Client: The target is a DUF2493 domain-containing protein from Pelotomaculum sp.

Target sequence: MIVIICGDRNWTDEDTIDEYIKTLPPNSTIIHGNYRGVDKKAAKLGTLRGHRVIPMDAEWSKYRRGAGPIRNRRMLEEGQPDLVVAFHDDLSRSKGTADMLGQAEARGIPTEVRRSKQY

Starting nanobody: EVQLVESGGGLVQPGGSLTLSCAASGFTFSIGSSAWYRQAPGKKRELVAGIFGGGQLQYMDSVKGRFTISRDNAKNSVYLQMNSLRAEDTAVYYCARGEYRQDTLVLERHWGQGTLVTVSS

The predicted pose of the binder on its target:
Amino acid sequence: MIVIICGDRNWTDEDTIDEYIKTLPPNSTIIHGNYRGVDKKAAKLGTLRGHRVIPMDAEWSKYRRGAGPIRNRRMLEEGQPDLVVAFHDDLSRSKGTADMLGQAEARGIPTEVRRSKQY
Amino acid sequence: EVQLVESGGGLVQPGGSLTLSCAASGFTFSIGSSAWYRQAPGKKRELVAGIFGGGQLQYMDSVKGRFTISRDNAKNSVYLQMNSLRAEDTAVYYCARGEYRQDTLVLERHWGQGTLVTVSS
């Protein structure tokens, strides 16, 4: 299974991420934007559980403010994921997470939004 | 309850223009997508134009340059300006809203009843 994981760059609830990653088939692929919070936590947890982990950094030096949306498009086009999962309690406060989910929706790729335990 | 009401459909000659409107109610705390889909007889429903998360605009290839989607948040309304209409644009047009509710994991999609656009000489 190929999944994009994204979300809150200030996320602290690793257990919620691990509960999702536990459900992945063996030898799944996790694609992420390599930012702090959800991205880095999912990368760590995915590696610990033996999944393939693919970081896709934004190219800030090349694209400046457009780097985030361009990287999100690249994750969809190159990754061809089965699902996009976001970890965020309030999507109105994150343009990056909203953009990732919106690009997936426009392509008809399934999306999920998971909340923290404190939500 | 979420309600979407389309208007502005009708009969128009090739090359003509129409503006479709979609008024929404019941969207108090929604951060979501707003889109127009269409379905011609015997065809699958297809995305025409949409405003998605992060402000991402999408248009199907055959309508680019002819159709423009816009949103007026104060009126809770979405519009589709259709110019240079062609016979193949004949379809029922549906307004759709996608949202992530607080109590669900998945995108919830809401549909209007549709408005018929007929392009014929």

Consultant: The structures and binding effects here are all model predictions, so experiments might show something different.

Client: What does G98Y do in the binder's CDR3?

Consultant: Predicted affinity is much lower. G98 only grazes target E105, and with tyrosine there is no reliable binding pose. There may be too little room for a ring. The starting design remains the parent, the design each step builds on.

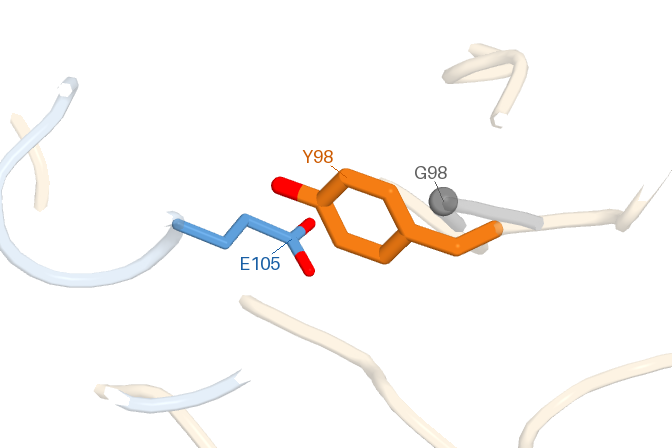
G98Y near target E105, overlaid on the parent's pose, with the old residue gray, the new one orange and the target blue. Here and below, any dashes link polar atoms that lie close in one sampled model; some don't hold up in repeat predictions, and the text doesn't count them.

Client: And R109K, in the same loop?

Consultant: That variant is predicted to bind far more weakly. R109 forms a salt bridge with target E105, and the lysine version cannot be placed with confidence. Since the charge is kept, arginine's reach or its broad guanidinium group probably matters.

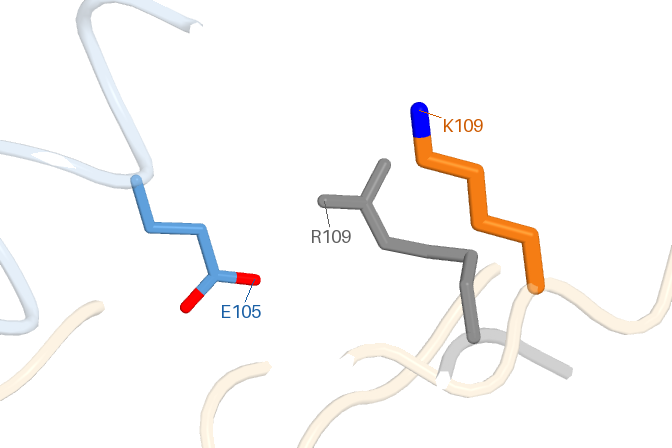
R109K with target E105, overlaid on the parent's pose.

Client: What about Y100F, also in CDR3?

Consultant: It is predicted to be strongly deleterious. Y100 lies against target L91, L101, T111 and V113 and hydrogen-bonds to T111. Phenylalanine lacks only the hydroxyl, yet the complex becomes uncertain, suggesting that this bond helps anchor the ring.

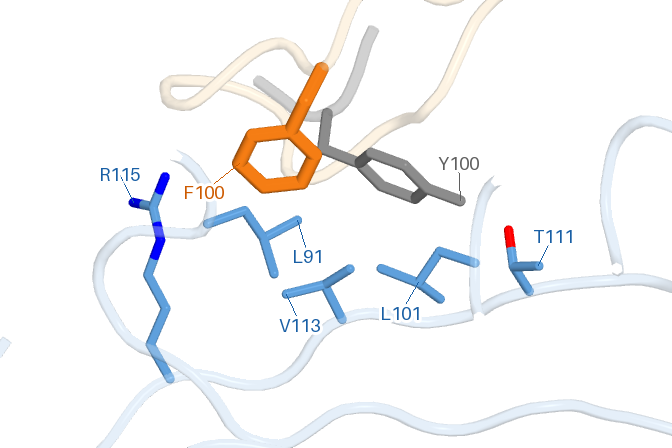
Y100F among target L91, L101, T111 and V113.

Client: How does S33R fare in CDR1?

Consultant: Predicted affinity is far lower. Serine hydrogen-bonds to target E105. Arginine could in principle pair with that glutamate, but no convincing pose emerges, perhaps because it is too long for the space.

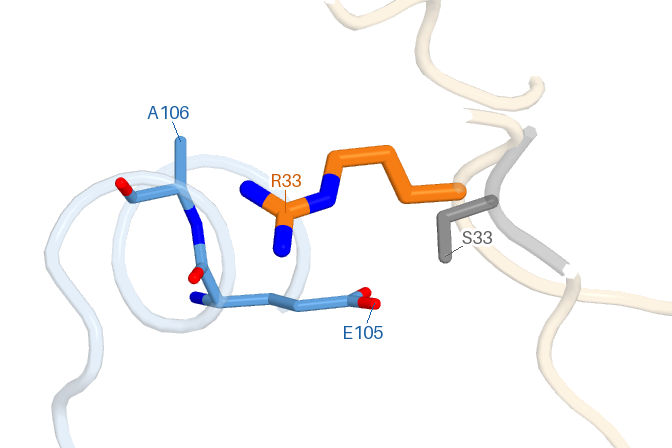
S33R near target E105 and A106, overlaid on the parent's pose.

Client: And S33G?

Consultant: It is predicted to bind more weakly, though the loss is smaller than with arginine. Glycine has no hydroxyl to offer target E105, and the pose is again uncertain. Together, these replacements suggest a need for a small hydrogen-bond donor.

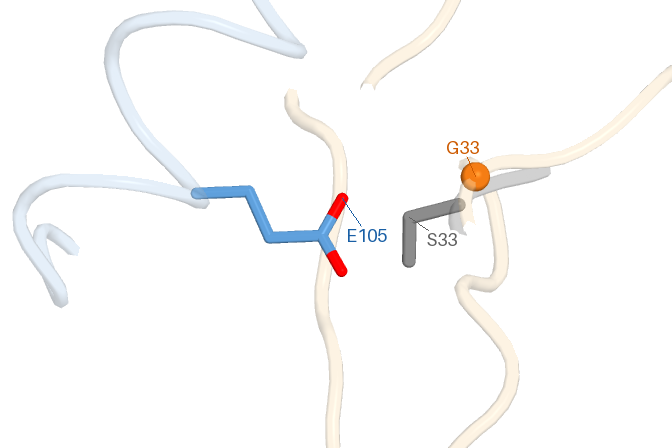
S33G with target E105, overlaid on the parent's pose.

Client: What happens with Y100I?

Consultant: Predicted affinity is much lower, with no dependable pose. Isoleucine is hydrophobic, but it has neither tyrosine's flat ring for the patch around target L91 and V113 nor a hydroxyl for T111.

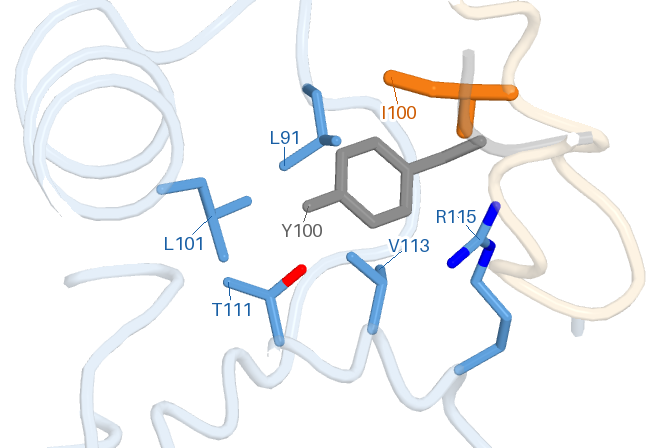
Y100I among target L91, L101, T111 and V113, overlaid on the parent's pose.

Client: What does G53L do in CDR2?

Consultant: This variant is predicted to bind more tightly and becomes the parent. Glycine only skims target A98, D99 and G102, whereas leucine rests against A98 and L101. It likely covers nonpolar helix surface that glycine leaves open.

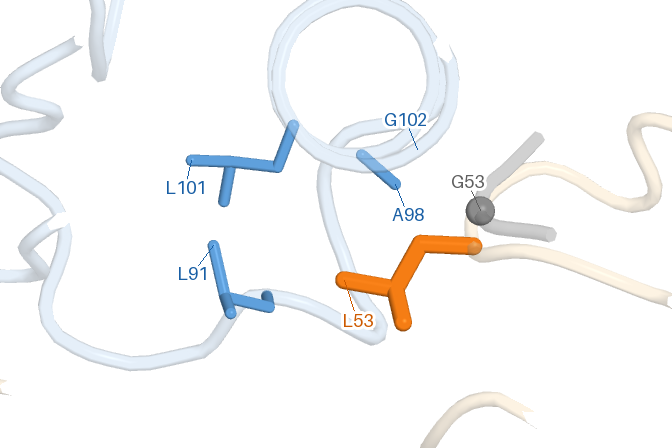
G53L beside target L91, A98, L101 and G102.

Client: And Y100A on that parent?

Consultant: The replacement is predicted to be highly deleterious. Alanine removes the ring that meets target L91 and V113, along with the hydroxyl for T111, and the binder finds no clear placement.

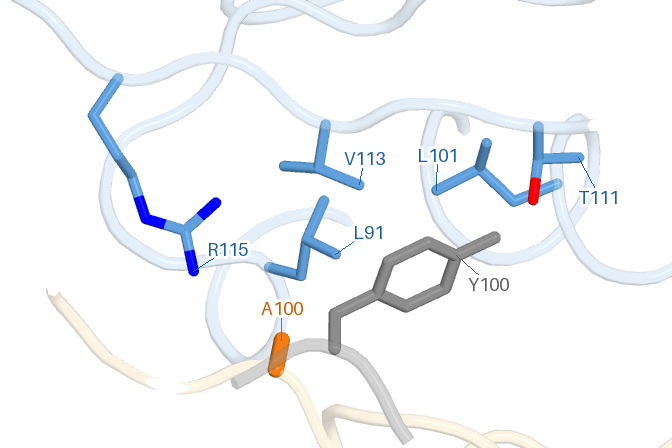
Y100A among target L91, L101, T111 and V113.

Client: How about G98R?

Consultant: It is predicted to bind much more weakly. Although G98 lies near target E105, adding an opposite charge yields no trustworthy complex. As with tyrosine, crowding is plausible, or the loop may need glycine's backbone freedom.

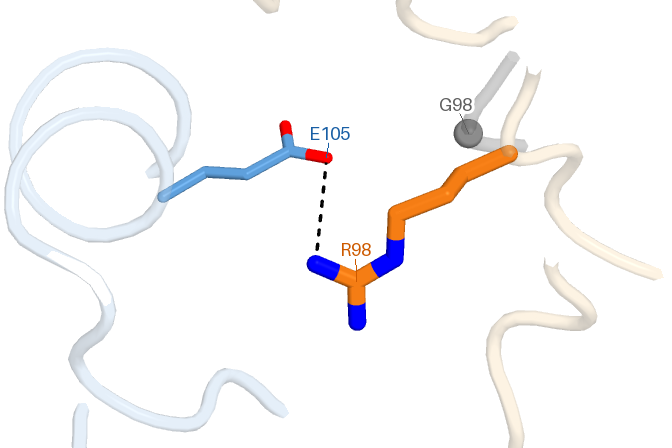
G98R near target E105.

Client: What comes of L53Q?

Consultant: Predicted affinity is lower, so leucine stays. Glutamine still meets target A98 and L101 and adds G102, while binder Q102 gains a hydrogen bond to target Y119. The added contacts do not explain the loss, but a polar amide may suit this nonpolar patch less well.

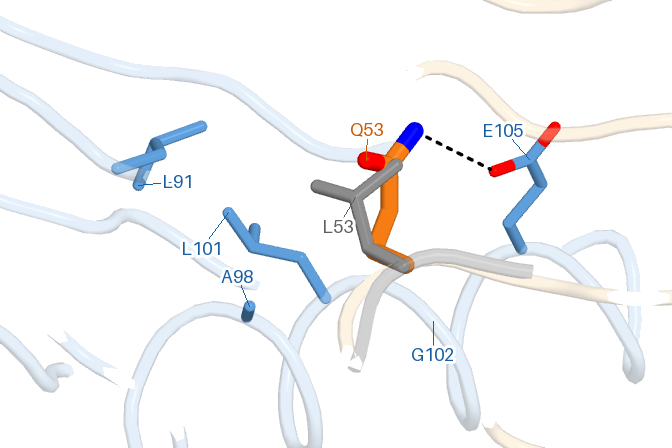
L53Q beside target A98, L101 and G102.

Client: And F52Y, next door in CDR2?

Consultant: It is predicted to be deleterious. Either ring sits against target G102, E105 and A106. Elsewhere, binder Y100 gains a backbone hydrogen bond to target R115, while binder Q58 loses touch with target A106. Accommodating the hydroxyl may shift the fit unfavorably.

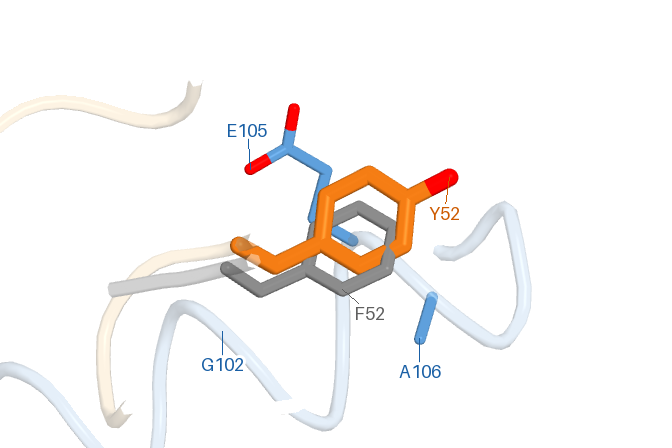
F52Y against target G102, E105 and A106.

Client: What about L105Y+E108L in CDR3?

Consultant: Predicted affinity is higher, and both replacements join the parent. Binder Y105 keeps leucine's backbone-to-backbone hydrogen bond with target V113 and its contact with R114, and also reaches E112. Binder position 108 has no lasting target contact before or after. The broader ring may cover the target strand better, but this step cannot separate the two replacements.

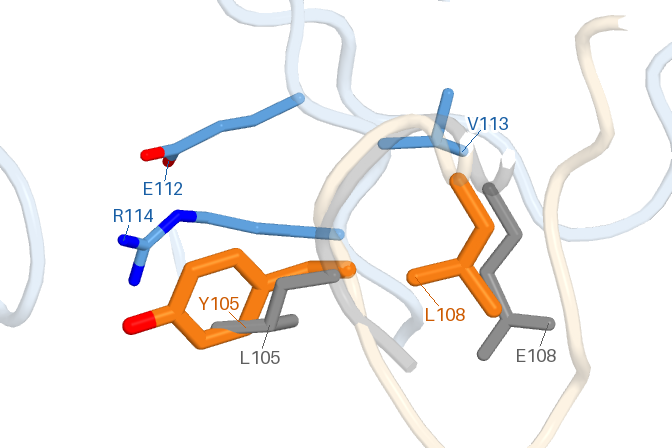
L105Y+E108L with target E112, V113 and R114.

Client: How does Y105L+L107N turn out?

Consultant: The pair is predicted to bind far more weakly, with no reliable pose, and is dropped. It removes the ring lying along target E112 and R114 and puts a polar amide in place of L107, which rests against target E105. Earlier parents tolerate leucine at binder position 105, so suspicion falls on L107N, though its effect is not isolated.

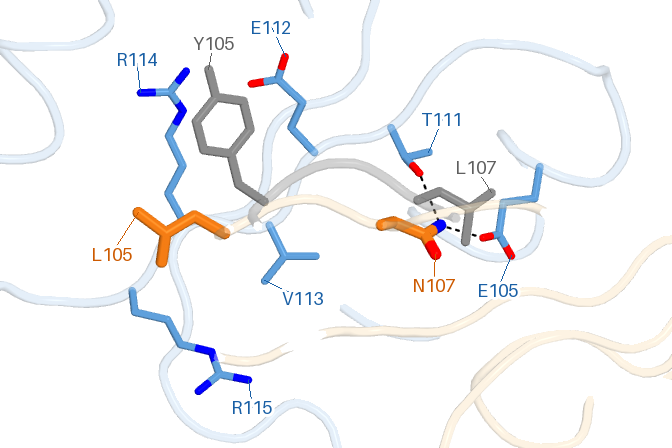
Y105L+L107N with target E105, E112, V113 and R114.

Client: What does L53Y do?

Consultant: Predicted affinity is much lower. Tyrosine meets target L91 instead of A98 and L101. New contacts appear between binder Q56 and target D99 and between binder Y100 and target E112, but they do not compensate. The ring is probably too large for the spot leucine occupies.

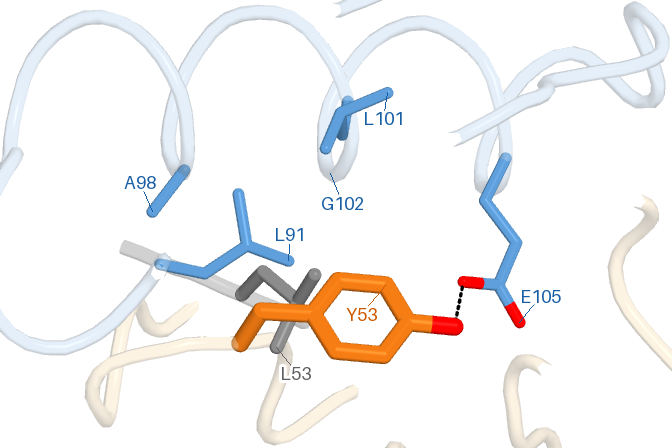
L53Y near target L91, A98 and L101.

Client: And Q102G in CDR3?

Consultant: That is predicted to be strongly deleterious. In the parent, binder Q102 leans on target Y119 and hydrogen-bonds to it. With glycine the pose is uncertain, which could reflect the lost contact or a floppier loop.

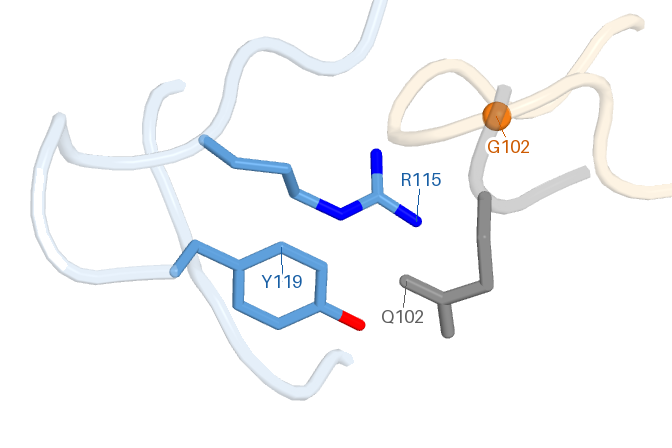
Q102G near target R115 and Y119, overlaid on the parent's pose.

Client: What about Q56V in CDR2?

Consultant: It is predicted to bind much more tightly and is kept. Glutamine's hydrogen bond to target D99 gives way to valine nestling against D99, G102 and Q103. Glycine leaves the target helix open there, so a compact nonpolar side chain may gain more than a flexible polar one whose bond competes with water.

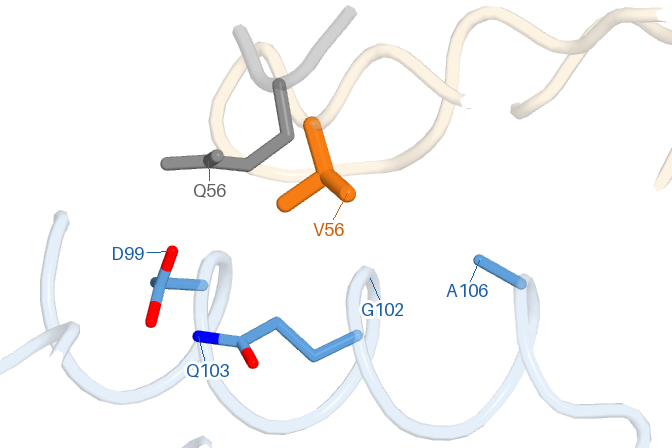
Q56V against target D99, G102 and Q103.

Client: Which design ranks highest overall?

Consultant: The one carrying G53L+Q56V+L105Y+E108L, with a confidently modelled interface and much higher predicted affinity than the start.

Its sequence: EVQLVESGGGLVQPGGSLTLSCAASGFTFSIGSSAWYRQAPGKKRELVAGIFLGGVLQYMDSVKGRFTISRDNAKNSVYLQMNSLRAEDTAVYYCARGEYRQDTYVLLRHWGQGTLVTVSS

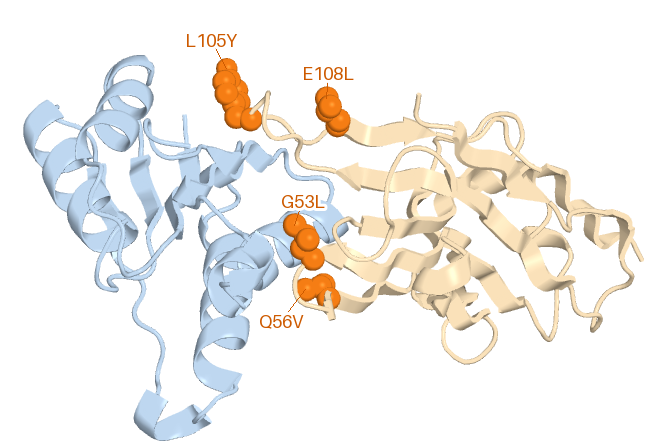
The final complex, with the target pale blue, the binder pale orange and the side chains that differ from the start as orange spheres.

Client: So what does this target want from a binder?

Consultant: The predictions favor close nonpolar packing along the target helix from A98 to A106, supplied by binder F52, L53 and V56. Around target E105, they favor a small hydrogen-bond donor at binder position 33, arginine at 109 and probably leucine at 107. Along the target strand, they favor binder Y100, with both ring and hydroxyl, and a backbone bond from binder position 105 to target V113. Tyrosine at 105 is supported only together with leucine at 108.

They also favor keeping binder G98 and Q102, although the Q102 contact with target Y119 is not evident in the final complex. On the binder, they argue against large side chains at 33 or 98, glycine at 33 or 102, an added hydroxyl at 52, and glutamine or tyrosine at 53. Even the conservative replacements Y100F and R109K carry a large predicted cost.